# Side-chain recognition between a nanobody and an LPD11 protein

The target is an LPD11 domain-containing protein from Bacteroidales, and the sequence shown may be a single domain of it. The site considered here spans several helices, neighbouring loops and both ends of the chain.

Target sequence: MTTEEVLQRDLQFRNMLLGRLQADCEYYLGYGNRNTLRLWAGSEAEQIEFMMKLYESFNDDEKPMWITVEKIKEYSKAMGVTNE

The binder is a 126-residue nanobody (VHH), starting from this sequence: EVQLVESGGGVVQPGGSLRLSCAASGFTDNKAPMYWYRQAAGIERELIASITSLGLKYYVDSVKGRFTISRDNSENTMYLQMNSLRAEDTGLYYCARKDLSVDISGGVRAVRYFYWGQGTLVTVSS

The two are predicted to dock like this:
Amino acid sequence: MTTEEVLQRDLQFRNMLLGRLQADCEYYLGYGNRNTLRLWAGSEAEQIEFMMKLYESFNDDEKPMWITVEKIKEYSKAMGVTNE
Amino acid sequence: EVQLVESGGGVVQPGGSLRLSCAASGFTDNKAPMYWYRQAAGIERELIASITSLGLKYYVDSVKGRFTISRDNSENTMYLQMNSLRAEDTGLYYCARKDLSVDISGGVRAVRYFYWGQGTLVTVSS
């Protein structure tokens, strides 16, 4: 399935995947020593972009309580991702 | 038929600048991330910069502040502006595009397919 089709999956699926994406960022920044092999999306910029799209795919009353857009922006900065 | 074609390589003195282009054709959309890799003689091809369709960018430390990646989605073209070139920047520069799909048959797995250009040669020498 496409990444766009992933954004249309049920809440449990999207919650699980977002949690995986966060765990991969934590590994990359910690014991993974910035190795991209564990990043689900395969690169820093793609990882951040997909996390943001996935977070935004939830309705406001269904957004995960365990992560915020601010936290995703912290990962972006720490991982060296820039928008210019 | 899908194709990536690099151009803009050449010979330049240390401290000089070059601008590389990568023209993409035959793809159904402009939504995939694109990359610049380089390969010096005797070593593996290495990532140097990446850009997503929304303009998020990443650079390896060795090129930060000297190289700028950009893309023009209306012309399906990616660029690499290379400033303050050094002898160690010499190599064959490849454009790449990654198509990402998701396989859910045994878990949730990203499946990646890369398209590569033929490369353009950059030589930094006095």

Nothing here is measured: all structures and outcomes are computed predictions. Each mutant is compared with its parent, the best design up to that point. Residues are numbered sequentially along each chain, without an antibody numbering scheme.

## 1. L56Y

In the presence of L56Y, predicted binding appears greatly enhanced. The starting design, with leucine at this CDR2 position, cannot be placed reliably on the target. Tyrosine lies against target A45, I48 and E49 on a helix, and V81 and N83 in the tail. Its broad ring probably helps by bridging the two segments. This mutant becomes the parent.

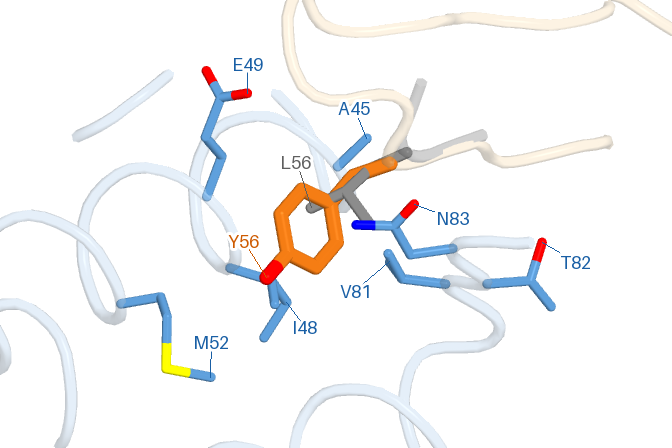
L56Y among target A45, I48, E49, V81 and N83, with the old side chain gray, the new one orange and target residues blue. Each close-up shows one of several predicted models, with close polar atoms joined by dashes; the discussion ignores those that don't recur across predictions.

## 2. I104Q

If I104Q is engineered into the parent, the binder is predicted to be a much looser partner. In CDR3, isoleucine rests on target M1 and F13. Glutamine gives up both, making only a backbone hydrogen bond to target R9, and binder K98, L100 and V108 also lose contacts. A polar amide seems poorly suited to this nonpolar patch, and I104 stays.

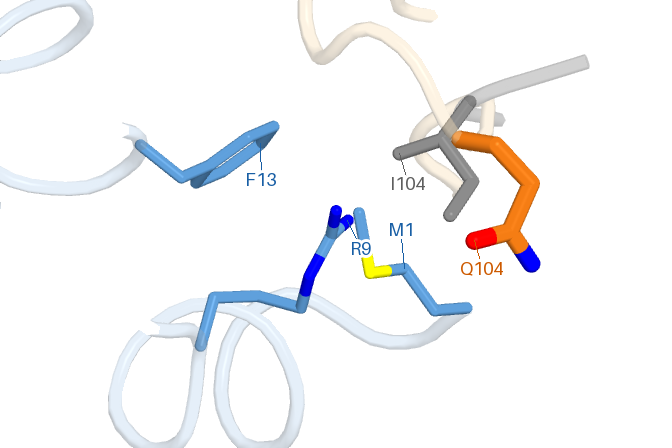
I104Q with target M1, R9 and F13.

## 3. V108T

The computed outcome of V108T is a less stable complex. Threonine retains this CDR3 residue's backbone hydrogen bond to target W40 but loses valine's packing against target F13, M16 and W40. Binder L100 and I104 also let go of target T3 and M1, respectively. Since the two side chains are nearly the same shape, the hydroxyl's polarity is the likely cause. The parent keeps valine.

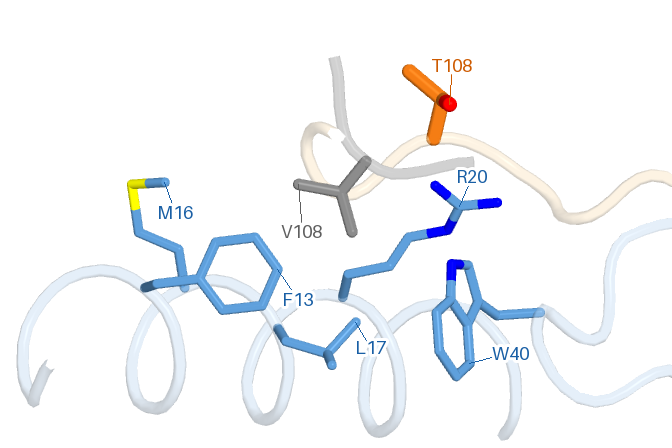
V108T with target F13, M16, L17, R20 and W40.

## 4. G55K/S101T

Swapped into the parent, G55K/S101T boosts predicted binding. Both before and after, binder position 55 only grazes target T82, N83 and E84, and position 101 only grazes target M1. These contacts do not explain the gain, and neither mutation can be credited alone. Both are carried forward.

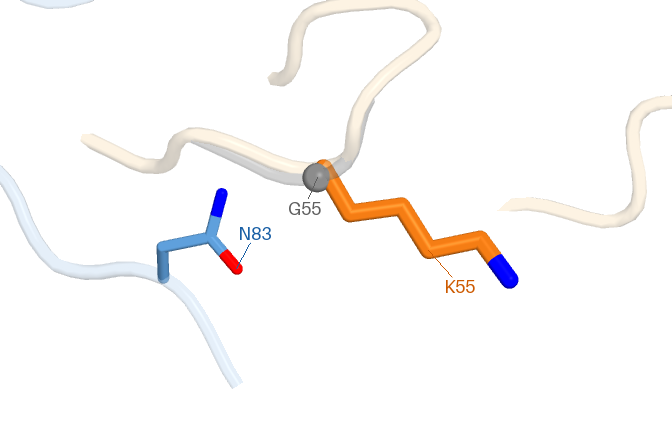
G55K beside target N83.

## 5. V108L

With V108L, predicted binding goes down. Leucine keeps target F13 and M16 and the backbone hydrogen bond to target W40, but it packs against L17 in place of W40. Nonpolar character alone is apparently insufficient, and branching farther from the backbone may fit less well. The mutation is dropped.

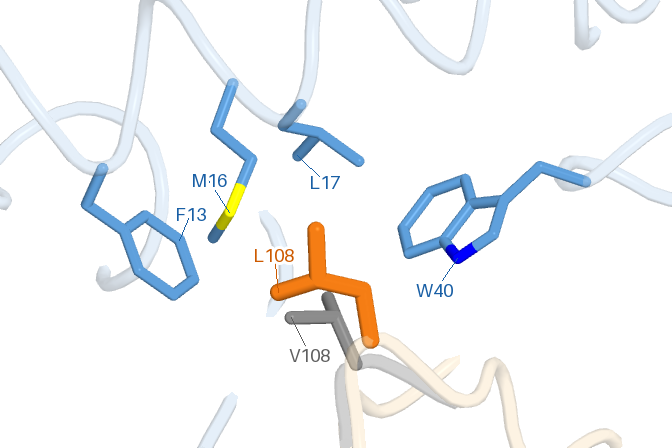
V108L with target F13, M16, L17 and W40.

## 6. Y56L/K57R

Y56L/K57R seems to hurt modelled binding severely. Leucine still meets target I48, E49 and V81 but no longer reaches N83. Arginine preserves the backbone pairing with target T82, while trading lysine's salt bridge with E84 for packing there and a hydrogen bond to the N83 backbone. The first mutant suggests that losing the ring matters, although the salt bridge may count too. The parent stands.

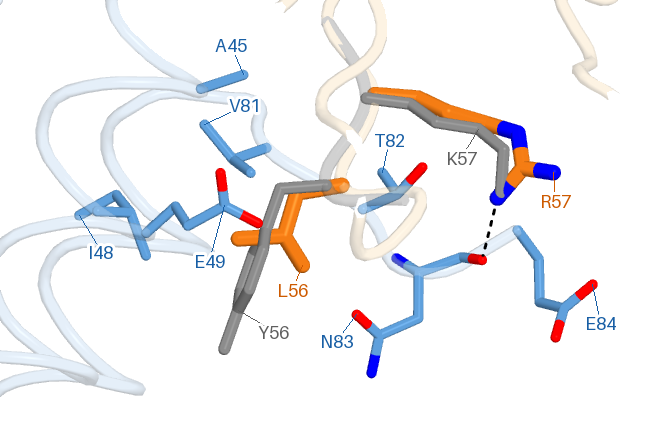
Y56L/K57R with target I48, E49 and V81 through E84.

## 7. A110I

In the presence of A110I, predicted binding appears sharply diminished. This CDR3 alanine sits against target W40. Isoleucine touches target A41 as well, but binder V108 loses its backbone hydrogen bond to W40. The added bulk plausibly props the loop away from the surface, and alanine is retained.

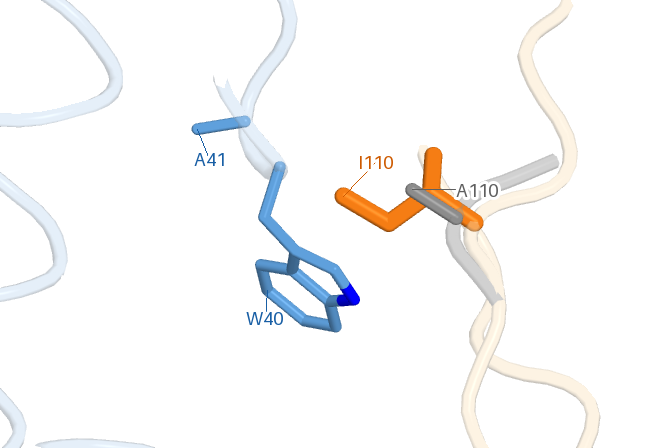
A110I with target W40 and A41.

## 8. T52F/L100N

Engineering in T52F/L100N is expected to make the binder a far looser partner. In the parent, T52 nestles against target A45, E46 and E49 and hydrogen-bonds to E49, while L100 contacts target T3. The mutant has no dependable predicted placement. Crowding by phenylalanine, the missing hydroxyl and the loss of leucine's nonpolar surface could each contribute. Neither mutation is kept.

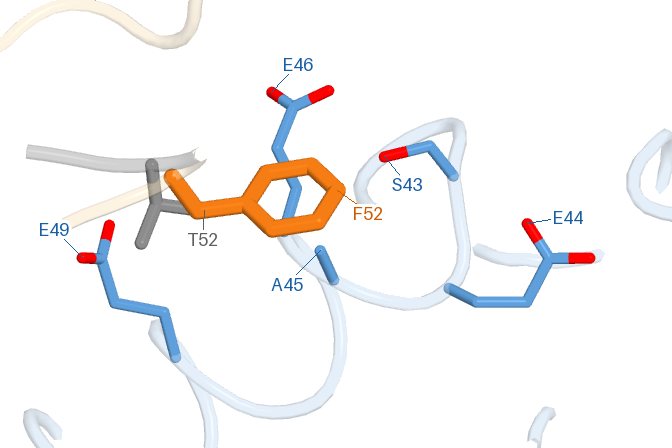
T52F, overlaid on the parent's pose, with target A45, E46 and E49.

## 9. V108I

The computed outcome of V108I is a complex of about the same stability. Isoleucine preserves valine's contacts with target F13, M16 and W40, adding L17 and a backbone hydrogen bond to R20 without clear benefit. Taken with threonine and leucine, this suggests a preference for a side chain that is both nonpolar and β-branched. Valine remains in the parent.

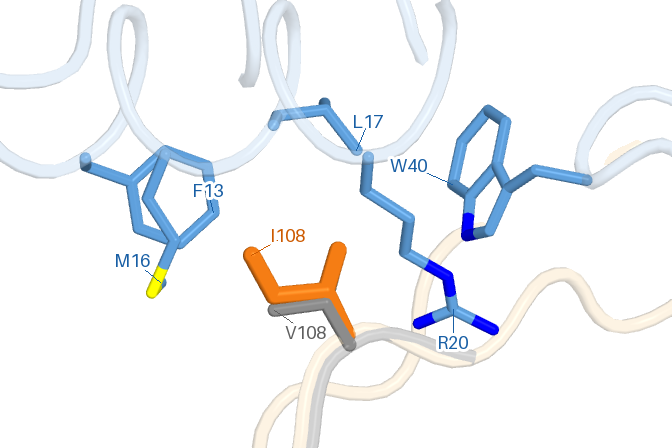
V108I with target F13, M16, L17, R20 and W40.

## 10. T52K/V102F

Swapped into the parent, T52K/V102F strongly impairs predicted binding. Lysine removes the hydroxyl that bonds to target E49. Phenylalanine replaces a CDR3 valine that fits among target M1, V6 and W40 and pairs backbone to backbone with M1. No reliable complex emerges, so overfilling at either position is only a possible explanation. The nearby target glutamates might seem to invite lysine, yet its charge does not rescue this pair, which is discarded.

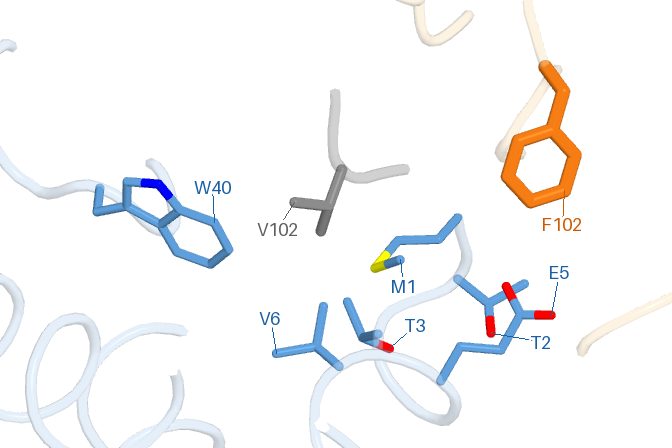
V102F, overlaid on the parent's pose, with target M1, T3, V6 and W40.

## 11. T52V/Y56V

With T52V/Y56V, predicted binding falls steeply. Binder V52 touches only target E49 and cannot make threonine's hydrogen bond. V56 meets only target T82, where tyrosine spans helix and tail. The binder shifts, and its L54 loses hold of target E49 and K53. Both mutations plausibly loosen CDR2, and the parent is unchanged.

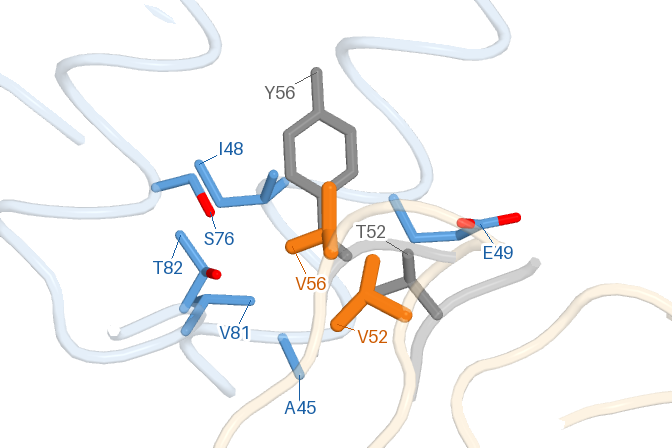
T52V/Y56V with target E49, V81 and T82, the parent overlaid on the mutant's pose.

## 12. R112H

R112H seems to help modelled binding. Like arginine, histidine at this CDR3 position hydrogen-bonds to the backbone of target W40, and it also leans on target A41. The compact ring may suit this loop better than a long, flexible chain does. H112 joins the parent.

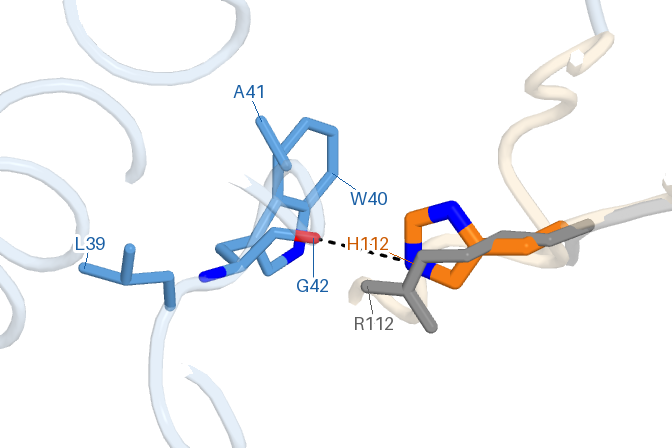
R112H with target L39, W40, A41 and G42.

## 13. P33Y/S50I

In the presence of P33Y/S50I, predicted binding appears diminished. In CDR1, tyrosine keeps proline's contact with target E46 and adds packing and a hydrogen bond to E49. Isoleucine presses on target A45, which serine scarcely reaches. Binder S53 and V108 gain contacts too, while L100 loses target A41. With mostly gains, the contacts do not readily explain the decline. Both mutations are set aside.

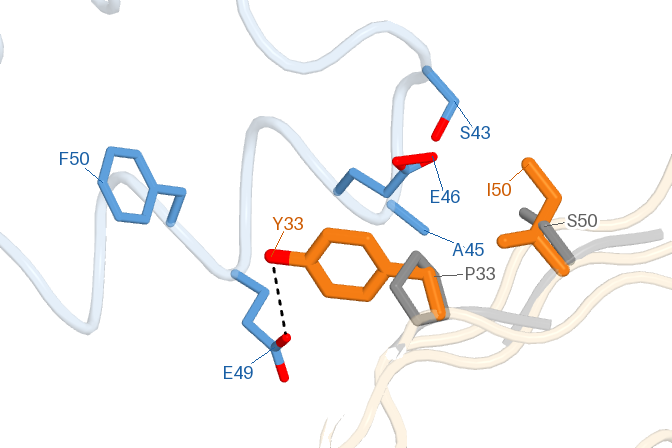
P33Y/S50I with target A45, E46 and E49.

## 14. L54I

If L54I is introduced, the binder is predicted to be a looser partner. The CDR2 leucine lies along target E49 and K53 and makes a backbone hydrogen bond to E49. Isoleucine retains only the E49 packing. Branching next to the backbone may disturb that bond and shorten the reach toward target K53. Leucine stays.

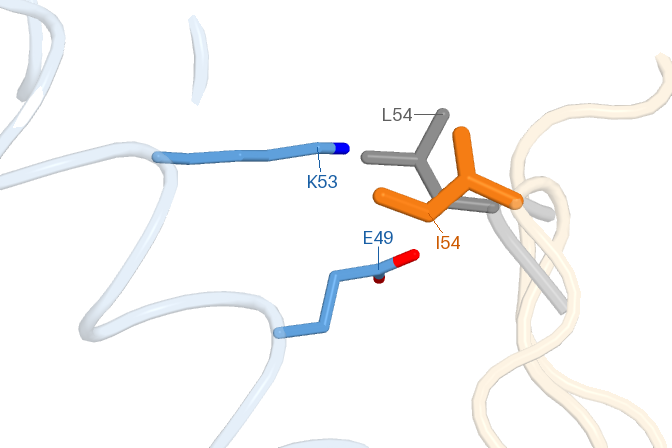
L54I with target E49 and K53.

## 15. L54H/Y56S

The computed outcome of L54H/Y56S is a far less stable complex. Histidine leaves target E49 and K53 for M52 and a hydrogen bond to target E56. In the current parent, Y56 covers target A45, I48, E49, V81 and N83 and hydrogen-bonds to N83, whereas serine merely brushes S76, V81 and T82. Binder P33 and Y35 gain contacts, but T52 loses its bond to target E49 and its packing on A45 and E46. CDR2 appears to be unseated, and neither mutation is adopted.

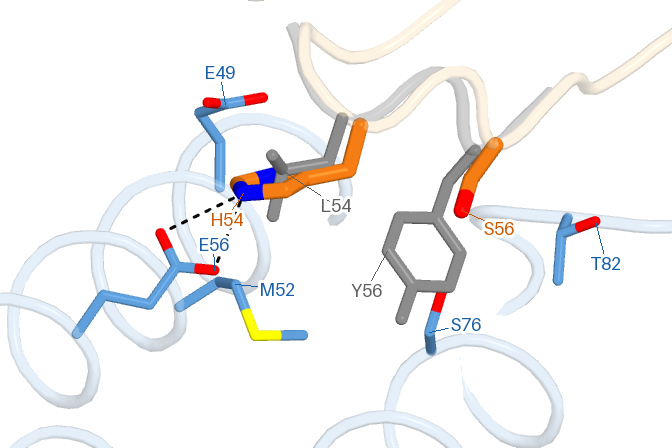
L54H/Y56S with target E49, M52, E56 and T82, the parent overlaid on the mutant's pose.

## 16. Y56K

Swapped into the parent, Y56K greatly impairs predicted binding. Lysine finds no lasting contact where tyrosine bridges helix and tail. The binder moves: its P33 and Y35 lose target E46, its T52 loses target A45, and its D29 approaches the like-charged target E49. A flexible cation apparently cannot replace a flat ring, even beside a glutamate. The parent is retained.

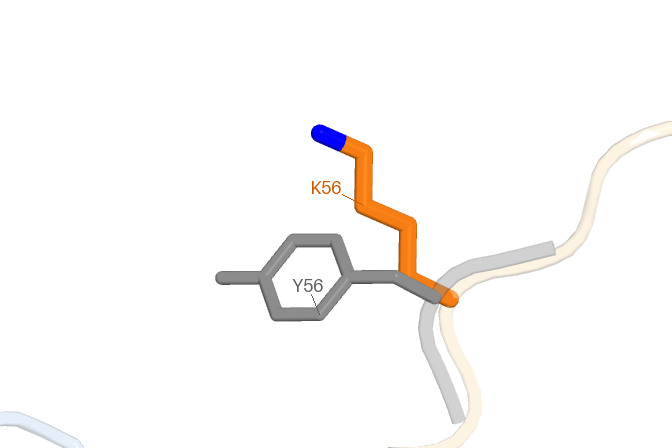
Y56K, with the parent overlaid on the mutant's pose.

## 17. P33A/Y56W

With P33A/Y56W, predicted binding goes up. Alanine keeps proline's contact with target E46. Tryptophan gives up target A45 and the hydrogen bond to N83, but retains packing on I48, E49, V81 and N83 and extends to M52 and T82. Binder Y35 gains packing and a hydrogen bond with target S43, and L54 a backbone hydrogen bond to target N83. The larger ring is a plausible contributor, though its effect cannot be separated from that of P33A. Both are kept.

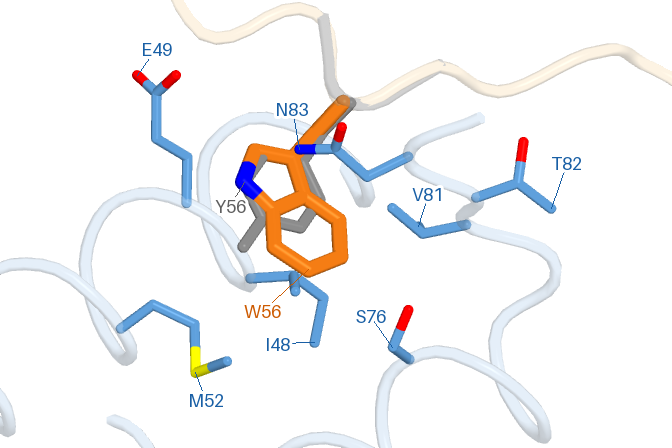
Y56W with target I48, E49, M52, V81, T82 and N83.

## The resulting design and the target's preferences

The best design of the series is P33A/G55K/L56W/S101T/R112H relative to the start. It ranks far above the starting design, and its interface is predicted with confidence.

Final sequence: EVQLVESGGGVVQPGGSLRLSCAASGFTDNKAAMYWYRQAAGIERELIASITSLKWKYYVDSVKGRFTISRDNSENTMYLQMNSLRAEDTGLYYCARKDLTVDISGGVRAVHYFYWGQGTLVTVSS

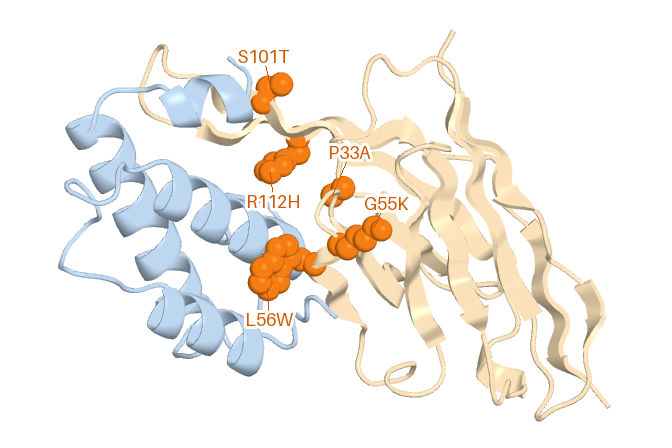
The whole final complex, with the target pale blue, the binder pale orange and side chains that differ from the start as orange spheres.

In the binder's CDR2, the predictions favor a large aromatic at 56, spanning the target's helix and tail. They also favor leucine at 54, along target E49 and K53, and probably a small hydrogen-bonding threonine at 52, although that position is only varied in pairs. Binder K57 pairs with the tail's backbone, while Y35, Y58 and K98 make polar contacts with target S43, E44 and E46.

In CDR3, they favor closely fitted nonpolar side chains against target M1, F13, M16 and W40: isoleucine at 104, valine or isoleucine at 108 and a small alanine at 110, with V102 packing alongside. Histidine at 112 combines a hydrogen bond and packing at the target's W40–A41 loop.

The predictions argue against polar replacements at binder positions 104 and 108, bulk at 110, and non-aromatic residues at 56. Even among nonpolar residues, branching matters: isoleucine at 54 and leucine at 108 both lower predicted binding.